# Mutating a minibinder against a YbaB/EbfC family protein

The target is a YbaB/EbfC family DNA-binding protein from Micromonosporaceae.

Target sequence: MLGDERDLDEAERWVDSWETQIEERLRRARELSQRVSELTATGRSGDGLVEVTVTGSGTITGLWLDEGIRRQPADRTSEQILAVIRQAMAELATRVARVTEETVGADSDTGRAVISSYAHRVPPVAEDDRDGRR

Starting binder sequence: SDERRKKFKELADKAIEKLEAFAKKYPDNPVILARIKRIQKRILESVEDAGNPAQAEIYFFFAREVLNSI

This is the structural model for those sequences.
């Protein structure tokens, strides 16, 4: 269980060692939390007409449209926005994975969970949905 | 309401309860009690630190890791 209950000196050493390990892991998790909360990622369309910015939580905080969008059909602009959001979320996931490796480690229980969580936030390719492909 | 913050708080409470149960095995040992209380305080502080969904999610995974280590 938590150590040898019949030896108070051993129990004290176990708690001290465990506390030390938990403090180190918490310090690294706190650093991860802080750095992710400060992250942003930006996606841009290839023609430069659409730009989207997302935060570490995945919230969209910026959408910029060049006046050139007025010279194209609205559904093209809609498709570009969705694609650029996907691009921004994919870049965010990459940046989160890098920070995770630098803090808690990519192979820790916490690190694997964080990386998986952000990878699963990336939207599927919208063009496949538009085509109705299987 | 933020489901990730709620889930984090639930796991944090479980970790705090498990630490309390361990401390009850040593009711008159001030060294063990002080160290357990210090860890419980840090867990509670991380709940307050979670100011947005991304932070709450990270601390949730950490709390799960802590709970599994007890």
């Amino acid at each position: 269980m938590l150590g040898d209950e019949r030896d108070l000196d051993e129990a004290e050493r176990w708690v001290d060692s465990w506390e030390t390990q938990i403090e180190e892991r918490l310090r690294r998790a706190r650093e991860l939390s802080q750095r992710v909360s400060e992250l942003t990622a930006t996606g841009r369309s290839g023609d430069g007409l659409v730009e989207v910015t997302v935060t570490g939580s995945g919230t969209i905080t910026g959408l910029w449209l060049d006046e050139g969008i007025r010279r194209q059909p609205a559904d093209r602009t809609s498709e570009q926005i969705l694609a650029v959001i996907r691009q921004a979320m994919a870049e965010l996931a990459t940046r989160v994975a890098r920070v995770t490796e630098e803090t808690v480690g990519a192979d820790s229980d916490t690190g694997r969970a964080v990386i998986s969580s952000y990878a699963h936030r990336v939207p599927p390719v919208a063009e496949d949905d538009r085509d109705g492909r299987r | 309401s933020d489901e990730r913050r709620k889930k984090f708080k639930e796991l944090a409470d479980k970790a705090i309860e498990k630490l309390e149960a361990f401390a009850k095995k040593y009711p008159d040992n001030p060294v063990i009690l002080a160290r357990i209380k210090r860890i419980q305080k840090r867990i509670l502080e991380s709940v307050e630190d979670a100011g947005n969904p991304a932070q709450a999610e990270i601390y949730f995974f950490f709390a799960r890791e802590v709970l599994n280590s007890i």

All structures and outcomes here are computed rather than measured, so real binding may differ.

## I58L, E65D and S69A

All three mutations fall in the binder's third helix. Ile58 rests against the target's Leu32, Ser33 and Val36. Glu65 forms a salt bridge with target Arg25 and hydrogen bonds with Thr110, while Ser69 hydrogen-bonds to target Trp18.

With these mutations, the binder likely ranks far below its parent, the starting design. No reliable binding mode emerges. The shorter aspartate may fall short of its partners, and alanine has no hydroxyl for Trp18, but the effects cannot be separated.

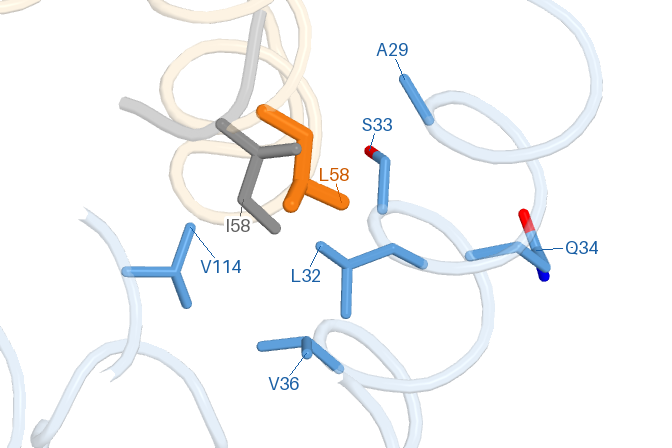
I58L, with the mutant laid onto the parent's pose, near target Leu32, Ser33 and Val36 (old side chain gray, new one orange, target residues blue). Each close-up shows one of several predicted models, with close polar atoms joined by dashes; the text goes by what most predictions agree on, which may be fewer bonds.

## N29R, S69E and I70L

Asn29, in the loop after the binder's first helix, hydrogen-bonds to target Glu12. At the binder's C-terminus, Ser69 and Ile70 both touch target Trp18.

The predicted verdict is greatly improved binding, and this mutant becomes the parent. Glu69 keeps the hydrogen bond to Trp18 and adds a salt bridge with target Arg25. Leu70 reaches both Trp14 and Trp18 of the target, and Arg29 lies against target Leu8. Pairing an acid with the arginine while covering a second tryptophan plausibly helps, though no mutation can be credited individually.

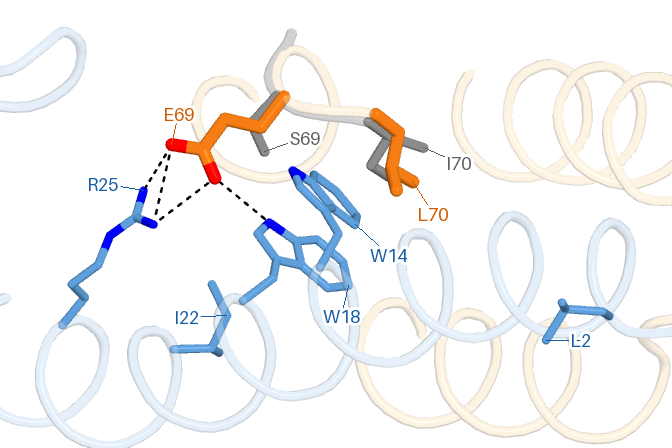
S69E and I70L beside target Trp14, Trp18 and Arg25.

## R42N and Q55M

Arg42, in the binder's second helix, pairs with target Glu23. Gln55, early in the third, hydrogen-bonds to target Ser33 and touches Ser37.

Modeled together, the two mutations appear to impair binding severely, so the parent stays. The mutant cannot be placed on the target with confidence. Asparagine lacks arginine's charge and reach, and methionine cannot replace the amide's hydrogen bonding, so either loss could matter.

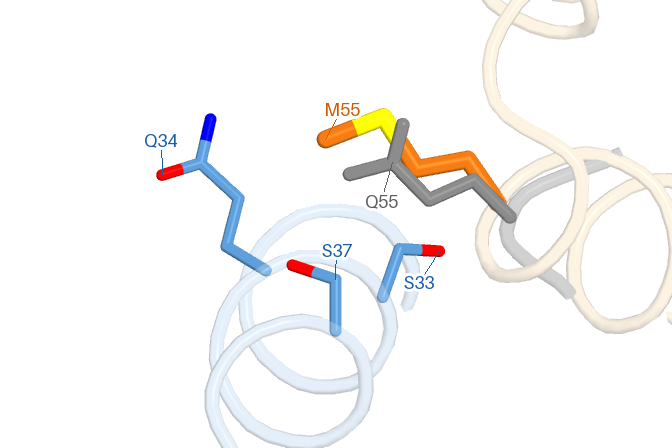
Q55M near target Ser33, Gln34 and Ser37.

## S46M and Y59D

Ser46, in the binder's second helix, only grazes the target's Leu26 and Arg30. Tyr59, in the third, lies against target Arg30 and Ser33.

Benchmarked against the parent, this mutant ranks far lower for predicted binding and is dropped. Met46 now makes fuller contact with Leu26 and Arg30, and Asp59 forms a salt bridge with Arg30. These look like gains, but an exposed charge pair may be poor compensation for the surface a tyrosine ring covers.

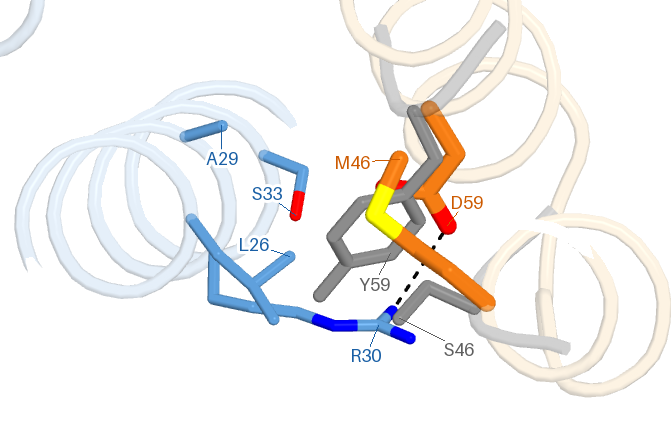
S46M and Y59D beside target Leu26, Arg30 and Ser33.

## I36A, R42Y and F61W

In the binder's second helix, Ile36 touches target Val15 and Trp18, and Arg42 pairs with target Glu23. Phe61, in the third, sits against the target's Thr110, Ala113, Val114 and Ser117.

This mutant is flagged as probably much looser than the parent, which is kept. Ala36 makes no lasting target contact, and Tyr42 trades the salt bridge for a hydrogen bond to Glu23 and contact with target Leu26. Trp61 reaches only Thr110 and Ala113, suggesting that the larger ring fits this patch less well.

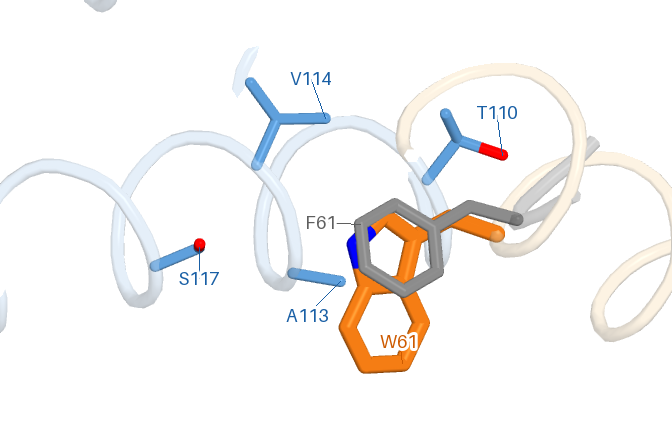
F61W against target Thr110, Ala113, Val114 and Ser117.

## R38K, Y59D and E69D

The binder's Arg38, in its second helix, forms a salt bridge with target Glu19. Tyr59 covers target Arg30 and Ser33, and Glu69 links target Trp18 and Arg25.

The complex with this mutant is likely far looser than with the parent, and the mutations are discarded. No dependable pose is found. R38K and E69D preserve charge but alter reach and geometry, while Y59D again removes a ring and could account for much of the loss.

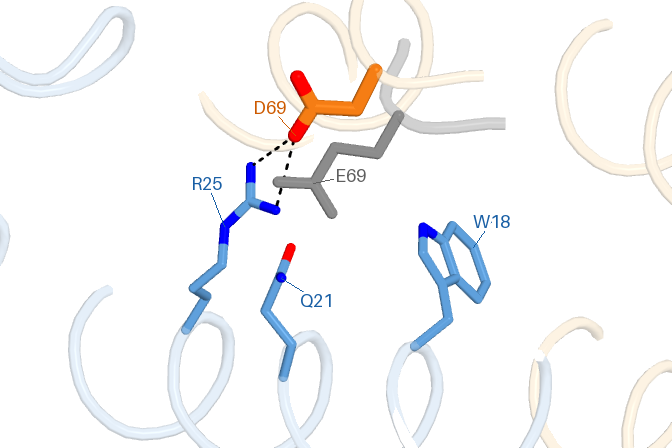
E69D near target Trp18, Gln21 and Arg25.

## F62M, E65M and E69Q

Along the binder's third helix, Phe62 nestles against the target's Arg25, Leu26 and Ala29. Glu65 and Glu69 both pair with that same arginine.

With these three mutations, the binder likely ranks well below the parent, which stands. The pose shifts: Met62 moves to target Trp18 and Ile22, Met65 to Trp18 and Gln21, and Gln69 to Trp14. Removing the ring and both acids around Arg25 probably takes away what holds this helix in register.

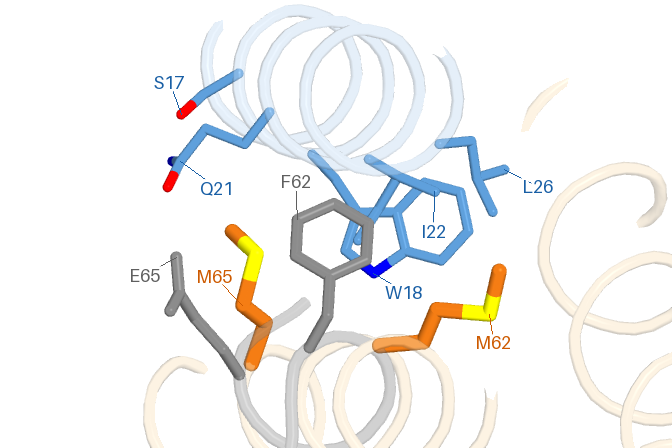
F62M and E65M, with the parent laid onto the new pose, near target Trp18, Gln21 and Ile22.

## Q55N and F62W

The binder's Gln55 touches target Ser33 and Ser37, and its Phe62 sits among target Arg25, Leu26 and Ala29.

The computed verdict is reduced binding, so neither mutation is kept. Asn55 still hydrogen-bonds to Ser33 but no longer reaches Ser37. Trp62 retains those three neighbors and adds a hydrogen bond to the backbone of Arg25. Further along, however, the binder's Val66 and Glu69 lose their contacts with target Trp18, perhaps because the bulkier ring nudges the helix outward.

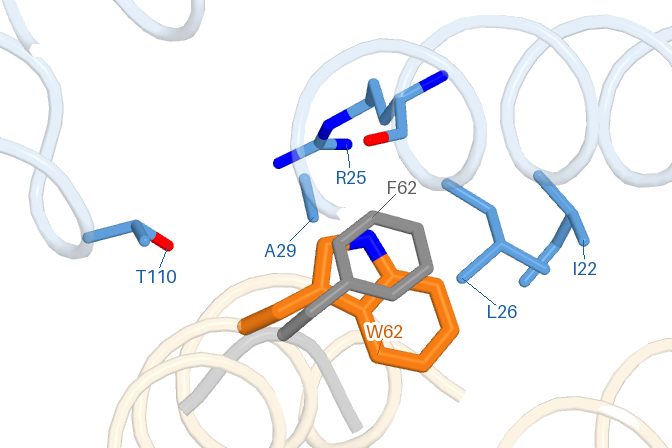
F62W among target Arg25, Leu26 and Ala29.

## Y26W and Y59E

Tyr26, in the binder's first loop, touches target Ala11, while Tyr59 lies against target Arg30 and Ser33.

In the model, this pair appears to weaken binding, and the parent is retained. Trp26 touches the same alanine and gains no new partner. Glu59 hydrogen-bonds to Ser33 but loses Arg30 despite their opposite charges. As with aspartate, an acid seems an inadequate substitute for the ring, although Y26W may contribute.

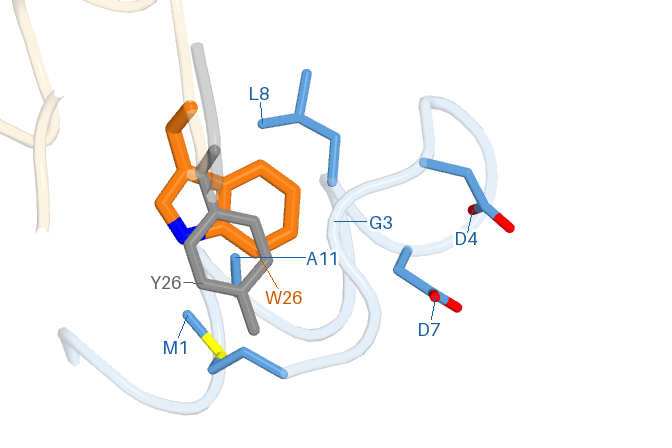
Y26W near target Asp7, Leu8 and Ala11.

## Q55K and Y59I

The binder's Gln55 and Tyr59, one helical turn apart, share target Ser33. The glutamine also touches target Ser37, and the tyrosine Arg30.

Compared with the parent, the mutant ranks much lower in predicted binding and is set aside. Lys55 adds a hydrogen bond to target Gln34, and Ile59 touches target Ala29 as well as Arg30 and Ser33. Elsewhere, the binder's Val66 loses target Trp18. The local contacts do not explain so large a drop.

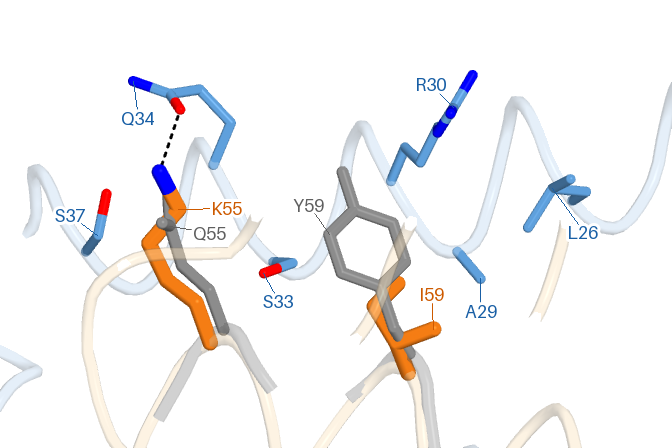
Q55K and Y59I beside target Ala29, Arg30, Ser33 and Gln34.

## R42L and F61Y

The binder's Arg42 pairs with target Glu23, and its Phe61 spans the target patch from Thr110 to Ser117.

This pair is flagged as probably looser than the parent and goes no further. Leu42 touches target Leu26 but gives up the salt bridge. Tyr61 keeps target Thr110, Ala113 and Val114 while losing Ser117. The missing charge pair may be responsible, or the added hydroxyl may sit awkwardly on this largely nonpolar patch.

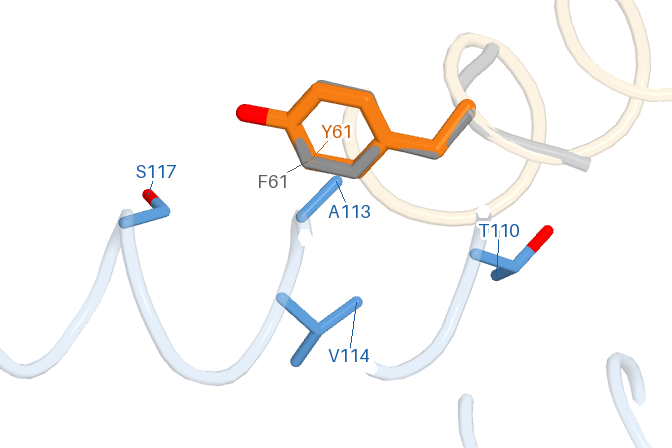
F61Y, from the mutant with R42L, beside target Thr110, Ala113, Val114 and Ser117.

## I36N and F61Y

Here the mutation of binder Phe61 is combined with one at Ile36, which touches target Val15 and Trp18.

The resulting complex is likely much looser than the parent's, so the parent remains. Tyr61 makes the same contacts as before, and Asn36 merely brushes Val15. The drop is larger than when F61Y accompanies R42L, suggesting that a polar residue at 36 is the costlier partner. Isoleucine may also support the binder's own fold.

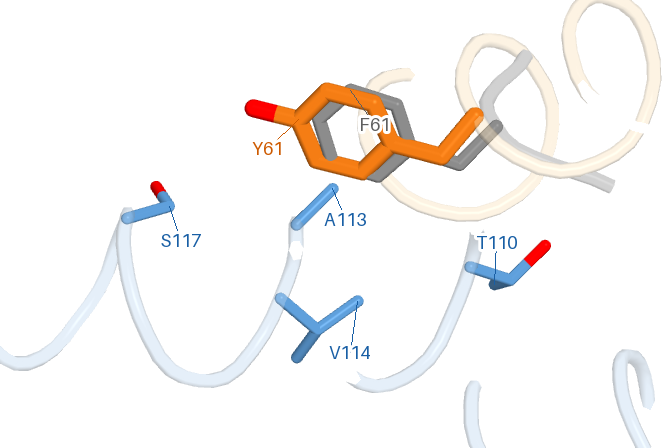
F61Y, from the mutant with I36N, beside target Thr110, Ala113, Val114 and Ser117.

## Q55V, I58E and Y59R

The binder's Gln55, Ile58 and Tyr59 surround target Ser33, with Ile58 also reaching target Leu32 and Val36.

With all three replaced, the binder likely ranks far beneath the parent, which is unchanged. The model settles on no convincing arrangement. Glu58 would press a charge against nonpolar side chains, Arg59 would face target Arg30, and Val55 has no side-chain hydrogen bond to offer. Any of these could be damaging.

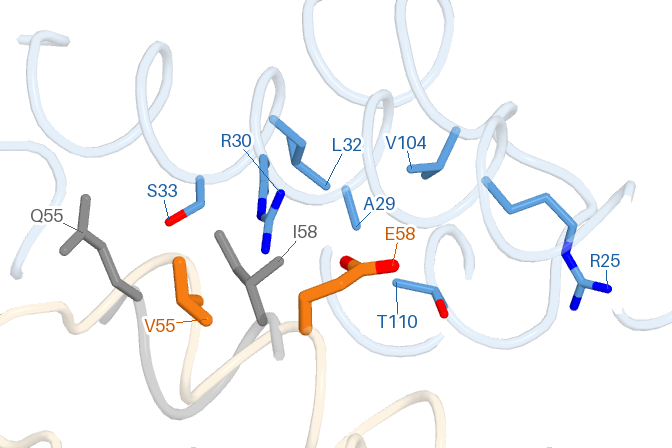
Q55V and I58E, with the mutant laid onto the parent's pose, near target Ala29, Leu32 and Ser33.

## E57D and E65Y

In the binder's third helix, Glu57 hydrogen-bonds to target Ser117 and pairs with Arg121. Glu65 ties target Arg25 to both the backbone and side chain of Thr110.

The expected verdict is weaker binding, and the parent stays. Asp57 keeps the salt bridge but loses Ser117. Tyr65 lies against target Asp109 and Ala113 without any of the glutamate's polar bonds, and binder Phe61 loses Thr110. Surface contact alone apparently does not replace this network.

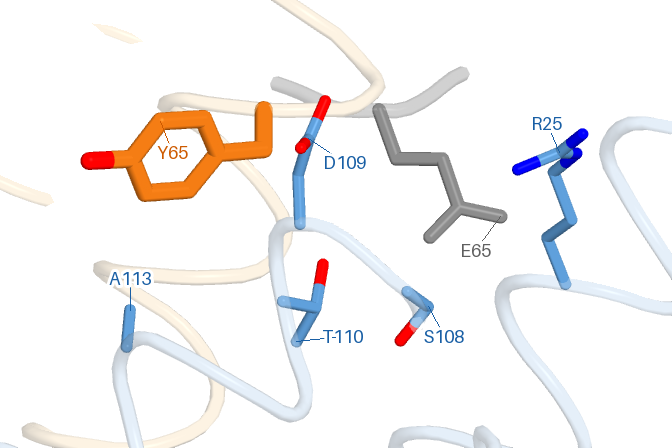
E65Y near target Arg25, Asp109, Thr110 and Ala113.

## R35H and A63L

Arg35, in the binder's second helix, forms salt bridges with target Asp16 and Glu19. Ala63, in the third, has no consistent contact with the target.

When modeled, these mutations appear to enhance binding, and this mutant becomes the parent. His35 rests against target Val15 and Asp16 and hydrogen-bonds to Glu19, which still pairs with binder Arg38. Leu63 also stays clear of the target. A compact ring may suit this site better than an exposed, flexible arginine, or leucine may firm up the binder's helical bundle. Either could explain the gain.

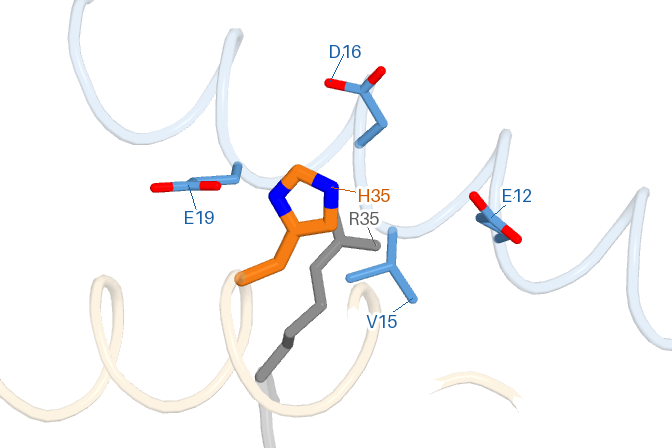
R35H beside target Val15, Asp16 and Glu19.

## Y59D, F61Y and F62E

These mutations alter the three aromatic residues that the binder's third helix sets against the target. In the new parent, Tyr59 touches target Leu26, Arg30 and Ser33, Phe61 covers the patch around target Val114, and Phe62 meets target Arg25, Leu26 and Ala29.

Set against that parent, the mutant ranks far lower for computed binding and is not carried forward. Its position on the target is uncertain. Replacing two rings with acids probably strips away much of the nonpolar center of the interface.

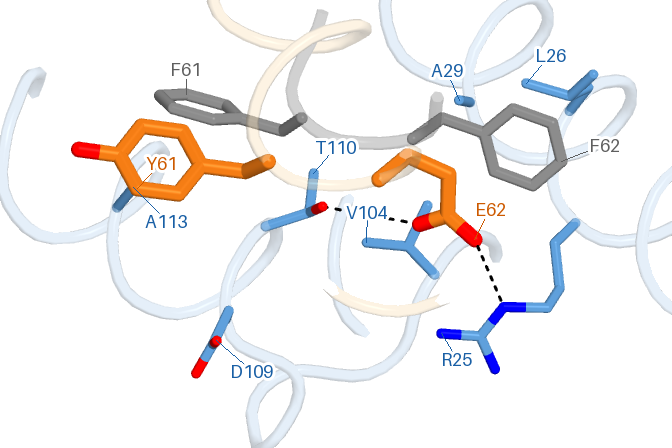
F61Y and F62E near target Arg25, Leu26, Ala29, Thr110 and Ala113.

## H35W and E65L

The binder's His35 touches target Val15 and Asp16 and hydrogen-bonds to Glu19. Its Glu65 bonds to target Arg25 and Thr110, despite lying near the like-charged Asp109.

This mutant is flagged as probably far looser than the parent, which is kept. It yields no trustworthy pose. Leucine would remove the repulsion from Asp109, but also the polar bonds, and tryptophan may be too bulky at position 35.

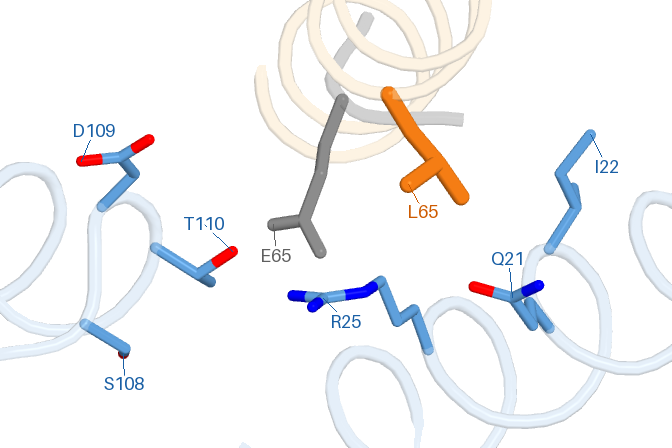
E65L near target Arg25, Asp109 and Thr110.

## R29E and I58V

In the current parent, binder Arg29 touches target Leu8 and forms salt bridges with Asp9 and Glu12. Ile58 contacts target Leu32, Ser33 and Val36.

The complex bearing both mutations is likely much looser than the parent's, and neither is adopted. Glu29 keeps Leu8 but loses both salt bridges, and the shorter Val58 no longer reaches Val36. An acid facing an acidic patch and a less complete nonpolar fit are both plausible causes.

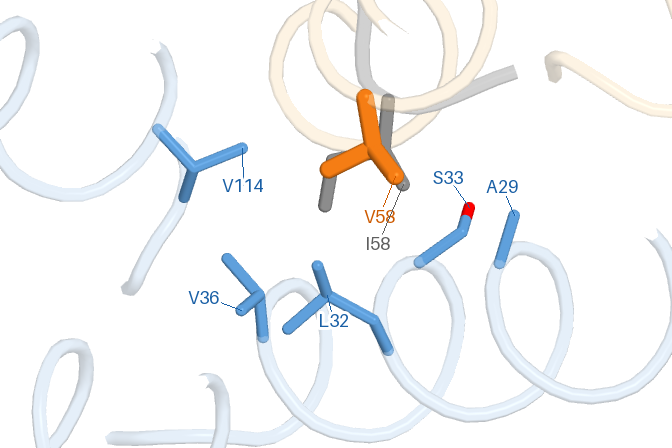
I58V beside target Leu32, Ser33 and Val36.

## The final design

The best design carries N29R, R35H, A63L, S69E and I70L. It is predicted to bind far better than the starting binder, with a confidently modeled interface.

Final binder sequence: SDERRKKFKELADKAIEKLEAFAKKYPDRPVILAHIKRIQKRILESVEDAGNPAQAEIYFFFLREVLNEL

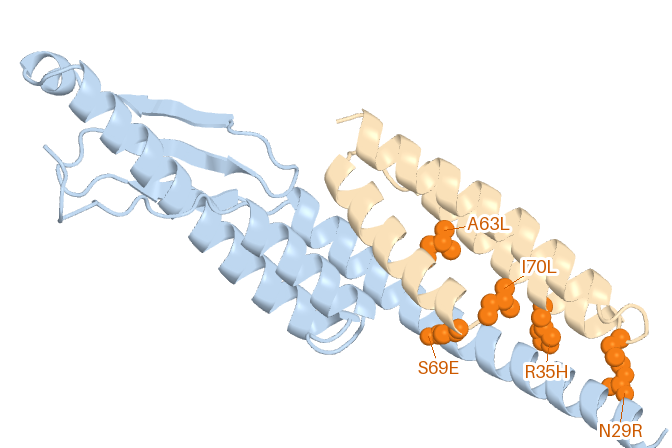
The final complex, with the target pale blue, the binder pale orange and the side chains that differ from the start as orange spheres.

## What this target wants from a binder

Every mutant combines mutations, so preferences at single positions are inferences. The predictions favor a third helix with a closely fitted nonpolar center: Ile58 against target Leu32 and Val36, Tyr59 over target Arg30, Phe61 by target Ala113 and Val114, and Phe62 by target Leu26 and Ala29. Around it they favor long polar side chains: Gln55 at target Ser33, Glu57 at target Arg121, and Glu65 and Glu69 at target Arg25. The binder's Leu70 covers target Trp14 and Trp18.

Along the acidic stretch of the target's first helix, the predictions favor arginines at binder positions 29, 38 and 42. They also favor His35 together with Leu63, and keeping Ile36, although neither of the last two touches the target in the final model.

The changes to avoid, on these predictions, are acids at binder positions 29, 58, 59 or 62, larger rings at 61 or 62, a small or polar residue at 36, and shortening or neutralizing the glutamates at 65 and 69.